Substitutions in a nanobody against a BrnT family toxin

The surface this nanobody covered on its target, a bacterial BrnT family toxin, was a largely hydrophobic patch of loops and helix, with polar residues at its edge and a lysine from the C-terminal helix nearby. All structures and binding effects here came from calculation, with nothing measured.

Target sequence: MSSDDEFNSEDLAKIEGFDWDEANIVKNREKHGVEPKESEEVFFNTPLIFLKDPKHSTGNERRFGVLGKTNTGRRLEIYFTVRNKRIRVIASWDMNRKSRIVYIAQEEQEKKQKRGEYT

Starting nanobody: EVQLVESGGGLVQPGGSLRLSCAASDYNFSSYIFGWYRQAPGKGREFVAAINQFGLTRYADSVKGRFTISRDNSKNTVYLQMNSLRAEDTAVYYCAANPTVAGDNGYWGQGTQVTVSS

Residues are numbered sequentially along each chain, not by an antibody scheme. Every substitution was made in the binder, and each trial was built on and compared with the template, meaning the best design up to that point.

Trial 1. L56T changed a CDR2 leucine that lay against target I15, G17, F18 and F44. When it was introduced into the template, predicted binding was greatly weakened. No reliable binding pose emerged. Threonine is shorter and more polar, and probably could not fill this hydrophobic site.

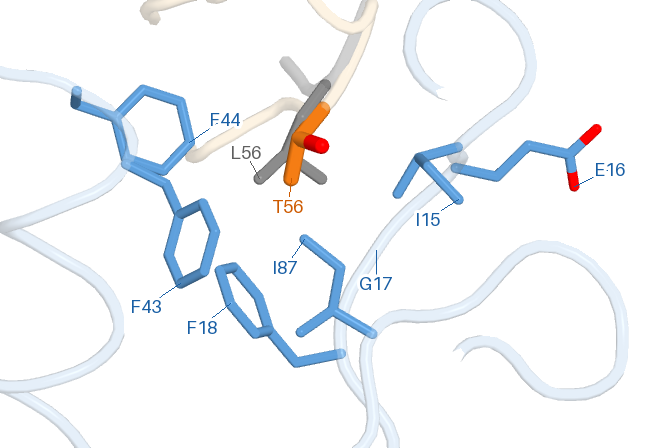
L56T near target I15, G17, F18 and F44, with the old side chain gray, the new one orange and target residues blue. Dashes in these pictures mark polar contacts in a single prediction; some don't hold up in repeat predictions, and the text doesn't count them.

Trial 2. I33T replaced a CDR1 isoleucine resting on target F44, N45 and T46. Swapped into the template, it severely impaired modelled binding, and the binder could not be placed with confidence. Threonine keeps the branched shape but loses nonpolar surface, which was likely needed against the target's F44 ring.

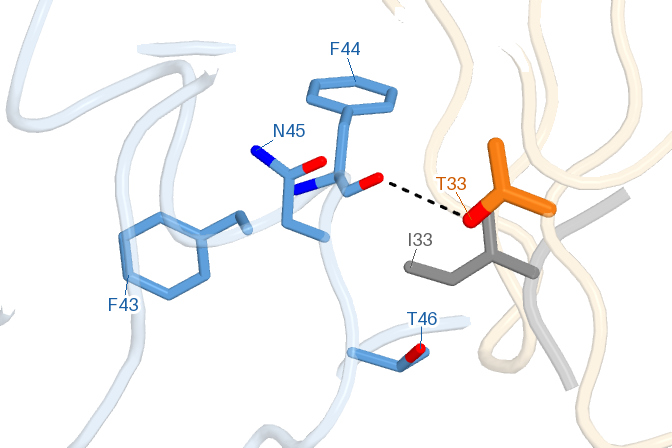
I33T beside target F44, N45 and T46.

Trial 3. I33Q+G106W altered the same isoleucine and a CDR3 glycine that grazed target K114. With this pair, the binder was expected to bind far less tightly. Q33 hydrogen-bonded to target N45 and the F44 backbone, while W106 found no lasting partner. The pose shifted, pulling binder F54 off target L48 and binder V101 off target N71. The new hydrogen bonds apparently did not repay the lost packing, though either substitution could have been responsible.

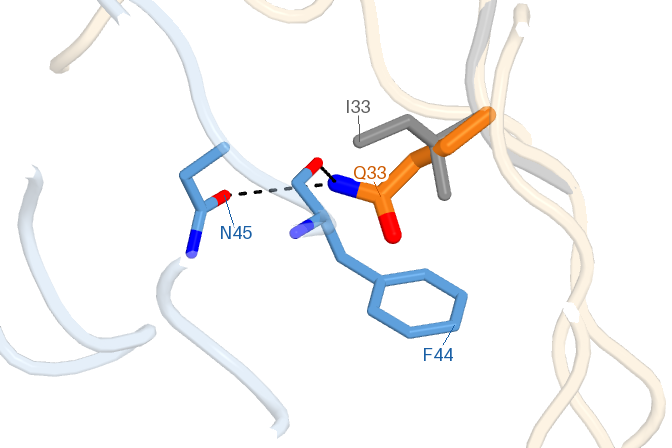
I33Q with target F44 and N45, the old binder laid onto the new pose.

Trial 4. L56I returned to the leucine covering target I15, G17, F18 and F44. Under this substitution, the computed interface became weaker. I56 kept target I15 and F44 and reached I87, but left G17 and F18. Shape seemed to matter as well as hydrophobicity, since isoleucine, like threonine, branches right next to the backbone.

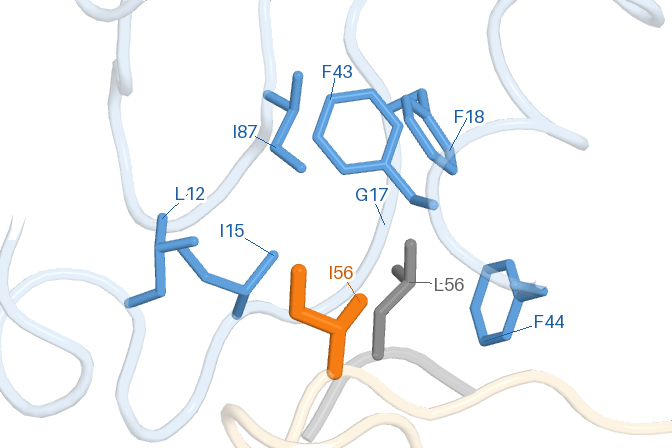
L56I among target I15, G17, F18, F44 and I87.

Trial 5. F54Q+L56R changed that leucine along with a CDR2 phenylalanine, which nestled against target L12, I15 and L48 and made backbone hydrogen bonds with K14 and I15. The pair presumably made the binder much inferior to the template, and the prediction gave no trustworthy pose. Polar side chains are costly to bury in a greasy patch, but the separate effects could not be told apart.

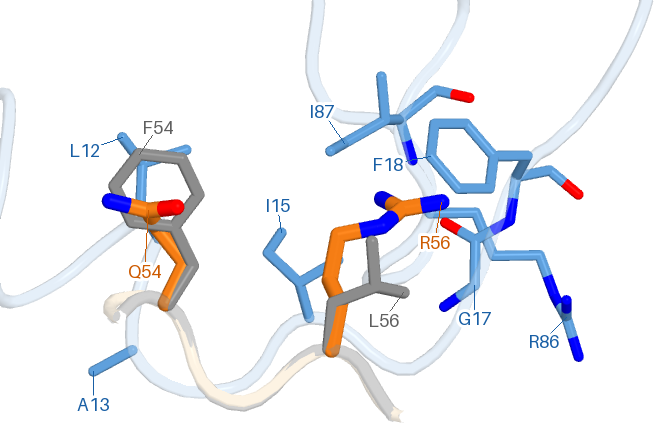
F54Q+L56R near target L12, I15, G17 and F18, the variant laid onto the earlier design's pose.

Trial 6. N98Y+V101L enlarged two CDR3 residues: N98 had brushed target T46 and K114, and V101 had leaned on target N71. When both were introduced, predicted binding fell sharply. No dependable pose remained, so crowding by either larger side chain was only a guess.

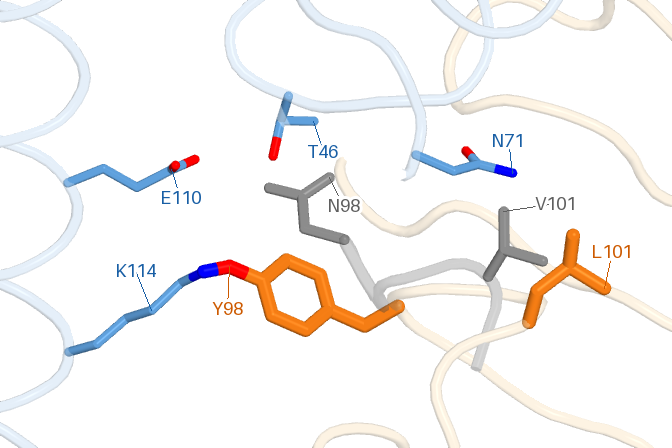
N98Y+V101L with target T46, N71 and K114.

Trial 7. T57L replaced a CDR2 threonine in marginal contact with target F44. Swapped into the template, it impaired computed binding. L57 touched that ring just as lightly, so the contacts did not explain the loss.

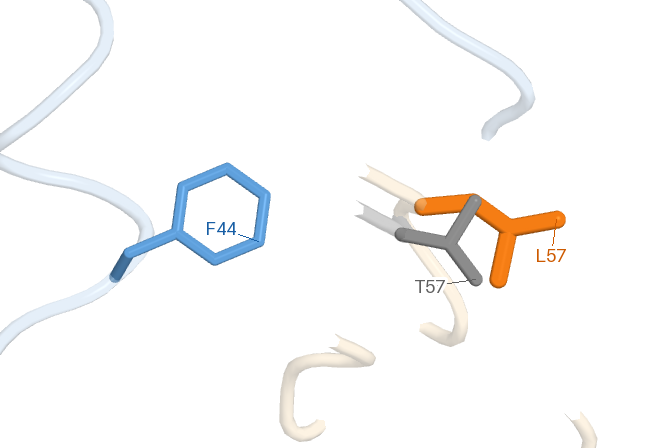
T57L beside target F44.

Trial 8. N52S shortened a CDR2 asparagine that sat on target F44 and hydrogen-bonded to the target's F43 backbone. With it, the binder was expected to bind less tightly. S52 stayed on F44 but lost the hydrogen bond, probably for lack of reach. A new backbone hydrogen bond between binder N98 and target K114 evidently did not compensate.

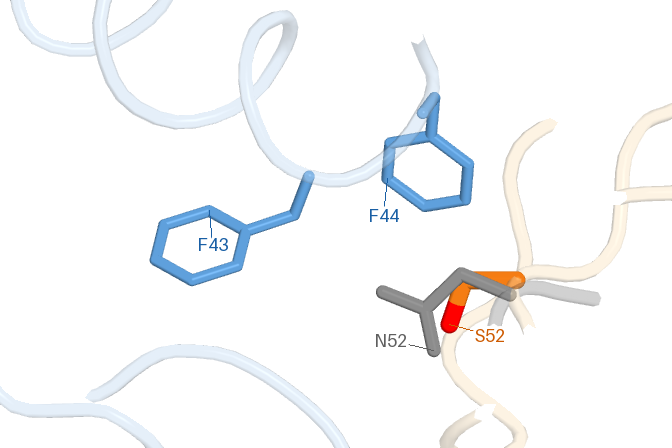
N52S with target F43 and F44.

Trial 9. T100N changed a CDR3 residue that had no persistent contact with the target. Under this substitution, the predicted interface became stronger, and the variant became the template. N100 had no persistent contact either. An effect on loop shape was possible, but the contacts offered no explanation.

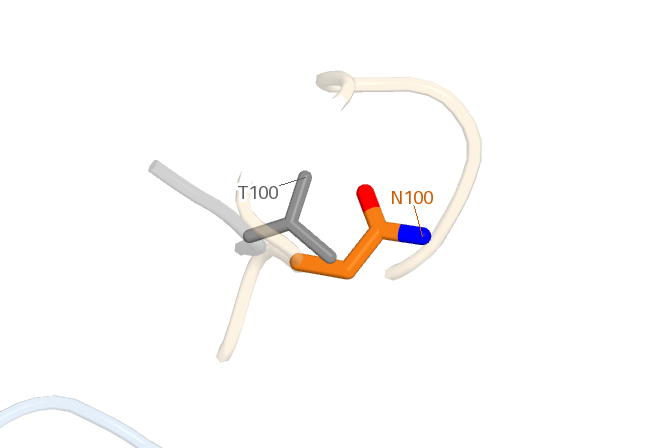
T100N, with no target residue close enough to draw.

Trial 10. V101I added a carbon to the valine against target N71. It presumably left the binder on par with the template, and was not kept. I101 met the same asparagine, so the extra bulk seemingly found nothing more to cover.

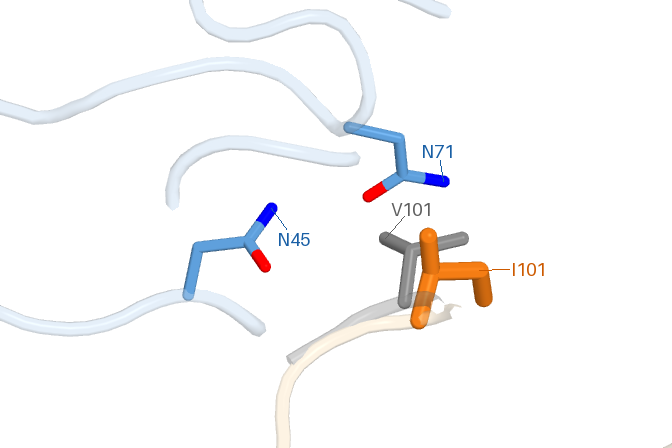
V101I near target N45 and N71.

Trial 11. N98D put a negative charge on a residue that now had a backbone hydrogen bond to target K114. When it was introduced, modelled binding was essentially unchanged, and the template stayed. D98 kept that bond, lay against target T46 and formed a salt bridge with K114. The cost of stripping water from the carboxylate may have cancelled the attraction.

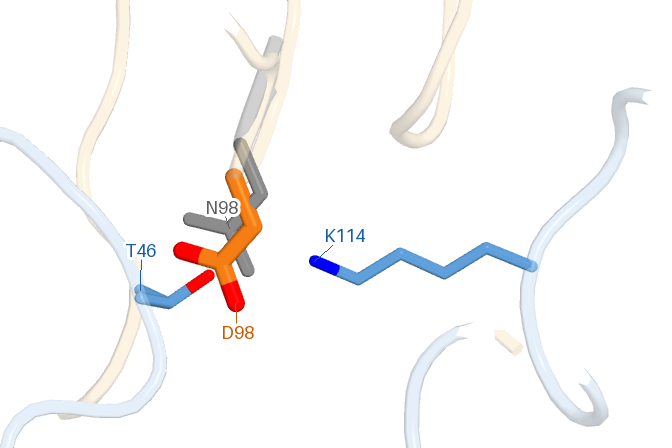
N98D with target T46 and K114.

Trial 12. L56M+V101R replaced the valine on target N71 and the leucine on target I15, G17, F18 and F44, which by now also shared a backbone hydrogen bond with I15. Swapped into the template, the pair boosted predicted binding, and both were carried forward. M56 kept the leucine's packing and added target F43 and I87, though the backbone bond no longer appeared. R101 still rested on N71. Methionine's long, unbranched chain plausibly fitted the site more fully, but neither substitution was tested alone.

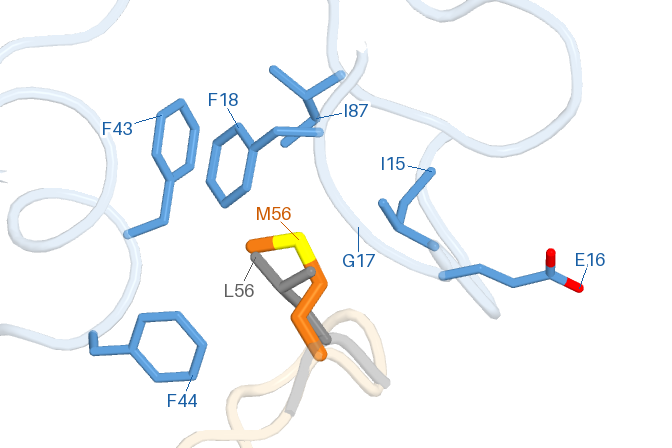
L56M among target I15, G17, F18, F43, F44 and I87.

Trial 13. R58Y+Y107Q removed a CDR2 arginine that lay on target F44 and formed a salt bridge with E40, plus a CDR3 tyrosine resting on target K114. With these, the binder was expected to bind much less tightly. Y58 kept F44 without the salt bridge, and Q107 had no stable contact. The pose moved, separating binder F54 from target I15 and binder M56 from target G17. Either lost contact might have helped hold the binder's orientation.

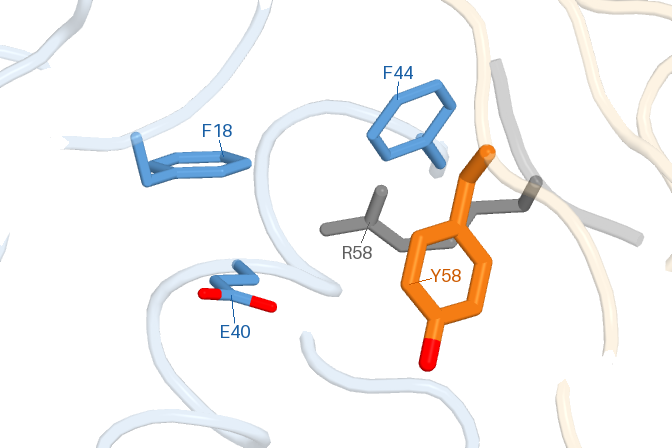
R58Y with target F18, E40 and F44.

Trial 14. G55F+G106D gave side chains to two glycines, one in CDR2 skimming target I15 and one in CDR3 skimming target K114. Under this pair, the computed interface became far weaker. F55 only grazed target A13, and D106 made no lasting contact. The binder shifted, taking its N98 off target T46 and its R101 off target N71. One or both loops may have needed glycine's small size or backbone freedom.

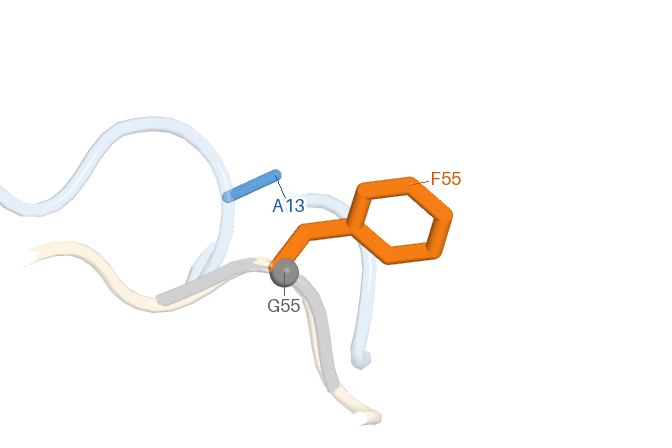
G55F near target A13, the old binder laid onto the new pose.

Trial 15. N105D charged a CDR3 asparagine that lay against target K114. It presumably made the binder superior to the template, and was kept. D105 preserved the packing and added a salt bridge to K114. Aspartate has nearly asparagine's shape, so it likely supplied the opposite charge without disturbing the fit.

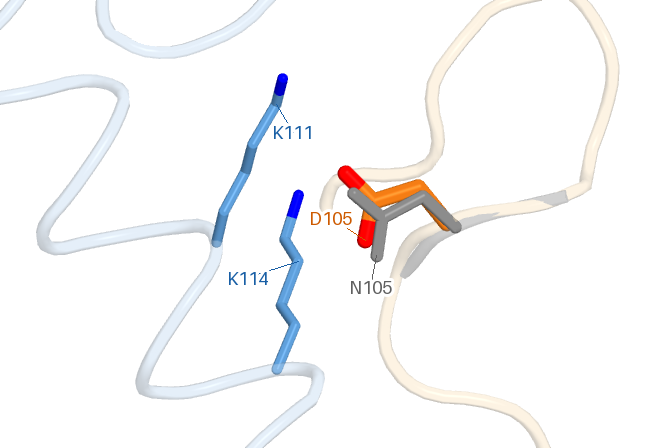
N105D with target K111 and K114.

Trial 16. N98E replaced the asparagine that now rested on target T46 and kept its backbone hydrogen bond to K114. When it was introduced, predicted binding was greatly weakened. E98 hydrogen-bonded to T46 and formed a salt bridge with K114, but the backbone bond vanished and the pose moved, breaking binder F54 away from target I15 and binder M56 from target G17. Since aspartate had been tolerated, the extra length was a likelier cause than charge alone, although D105 had been added in between.

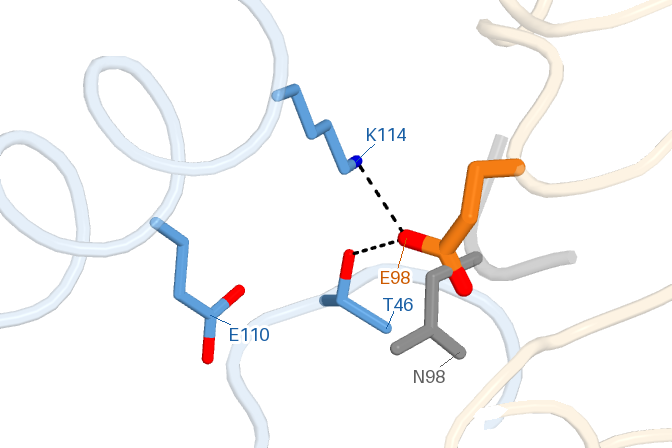
N98E with target T46, E110 and K114.

Trial 17. S30Y enlarged a CDR1 serine that just reached target F7. Swapped into the template, it did not appreciably alter modelled binding, and was not kept. Y30 made no steady contact, suggesting that this position lay outside the useful interface.

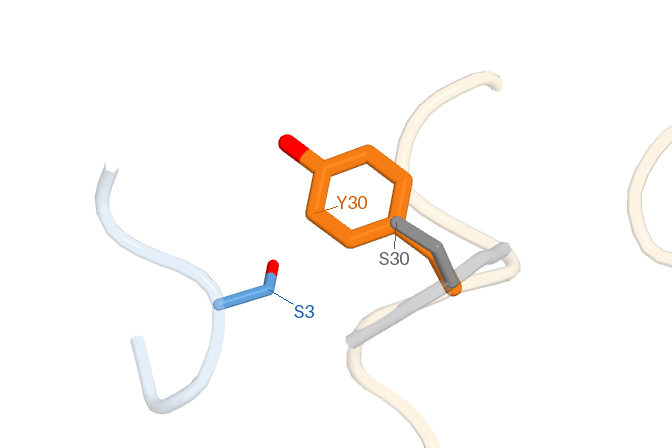
S30Y near target S3.

The best design overall came from trial 15 and carried L56M+T100N+V101R+N105D. It had a confidently modelled interface and was predicted to bind far better than the starting nanobody.

Final nanobody: EVQLVESGGGLVQPGGSLRLSCAASDYNFSSYIFGWYRQAPGKGREFVAAINQFGMTRYADSVKGRFTISRDNSKNTVYLQMNSLRAEDTAVYYCAANPNRAGDDGYWGQGTQVTVSS

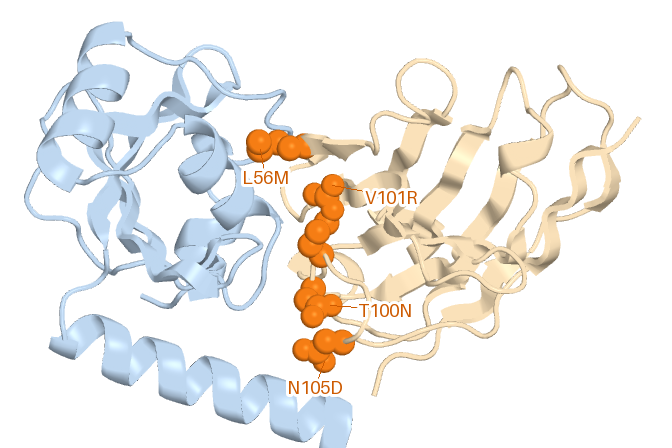
The final complex, with the target pale blue, the binder pale orange and side chains differing from the start as orange spheres.

For this target, the predictions favored a closely fitted hydrophobic center. Binder I33 covered target F44, N45 and T46, and binder F54 covered target F7, L12, I15, L48 and F50. Binder position 56 suited leucine or methionine against target I15, G17, F18 and F44. Around that center, the favored design had binder N52 bonding to the target's F43 backbone, binder R58 pairing with target E40, and binder D105 and Y107 meeting target K114. Binder position 98 accepted short asparagine or aspartate, and 101 accepted valine, isoleucine or arginine, while asparagine was preferred at 100 for no visible reason.

The predictions argued against polar residues in the center, isoleucine at binder position 56, leucine at 57 and longer side chains at 98. Replacing binder G55 or G106 also looked risky, though these were only tested in pairs. Above all, new hydrogen bonds and salt bridges were no bargain in these models when the central packing was lost.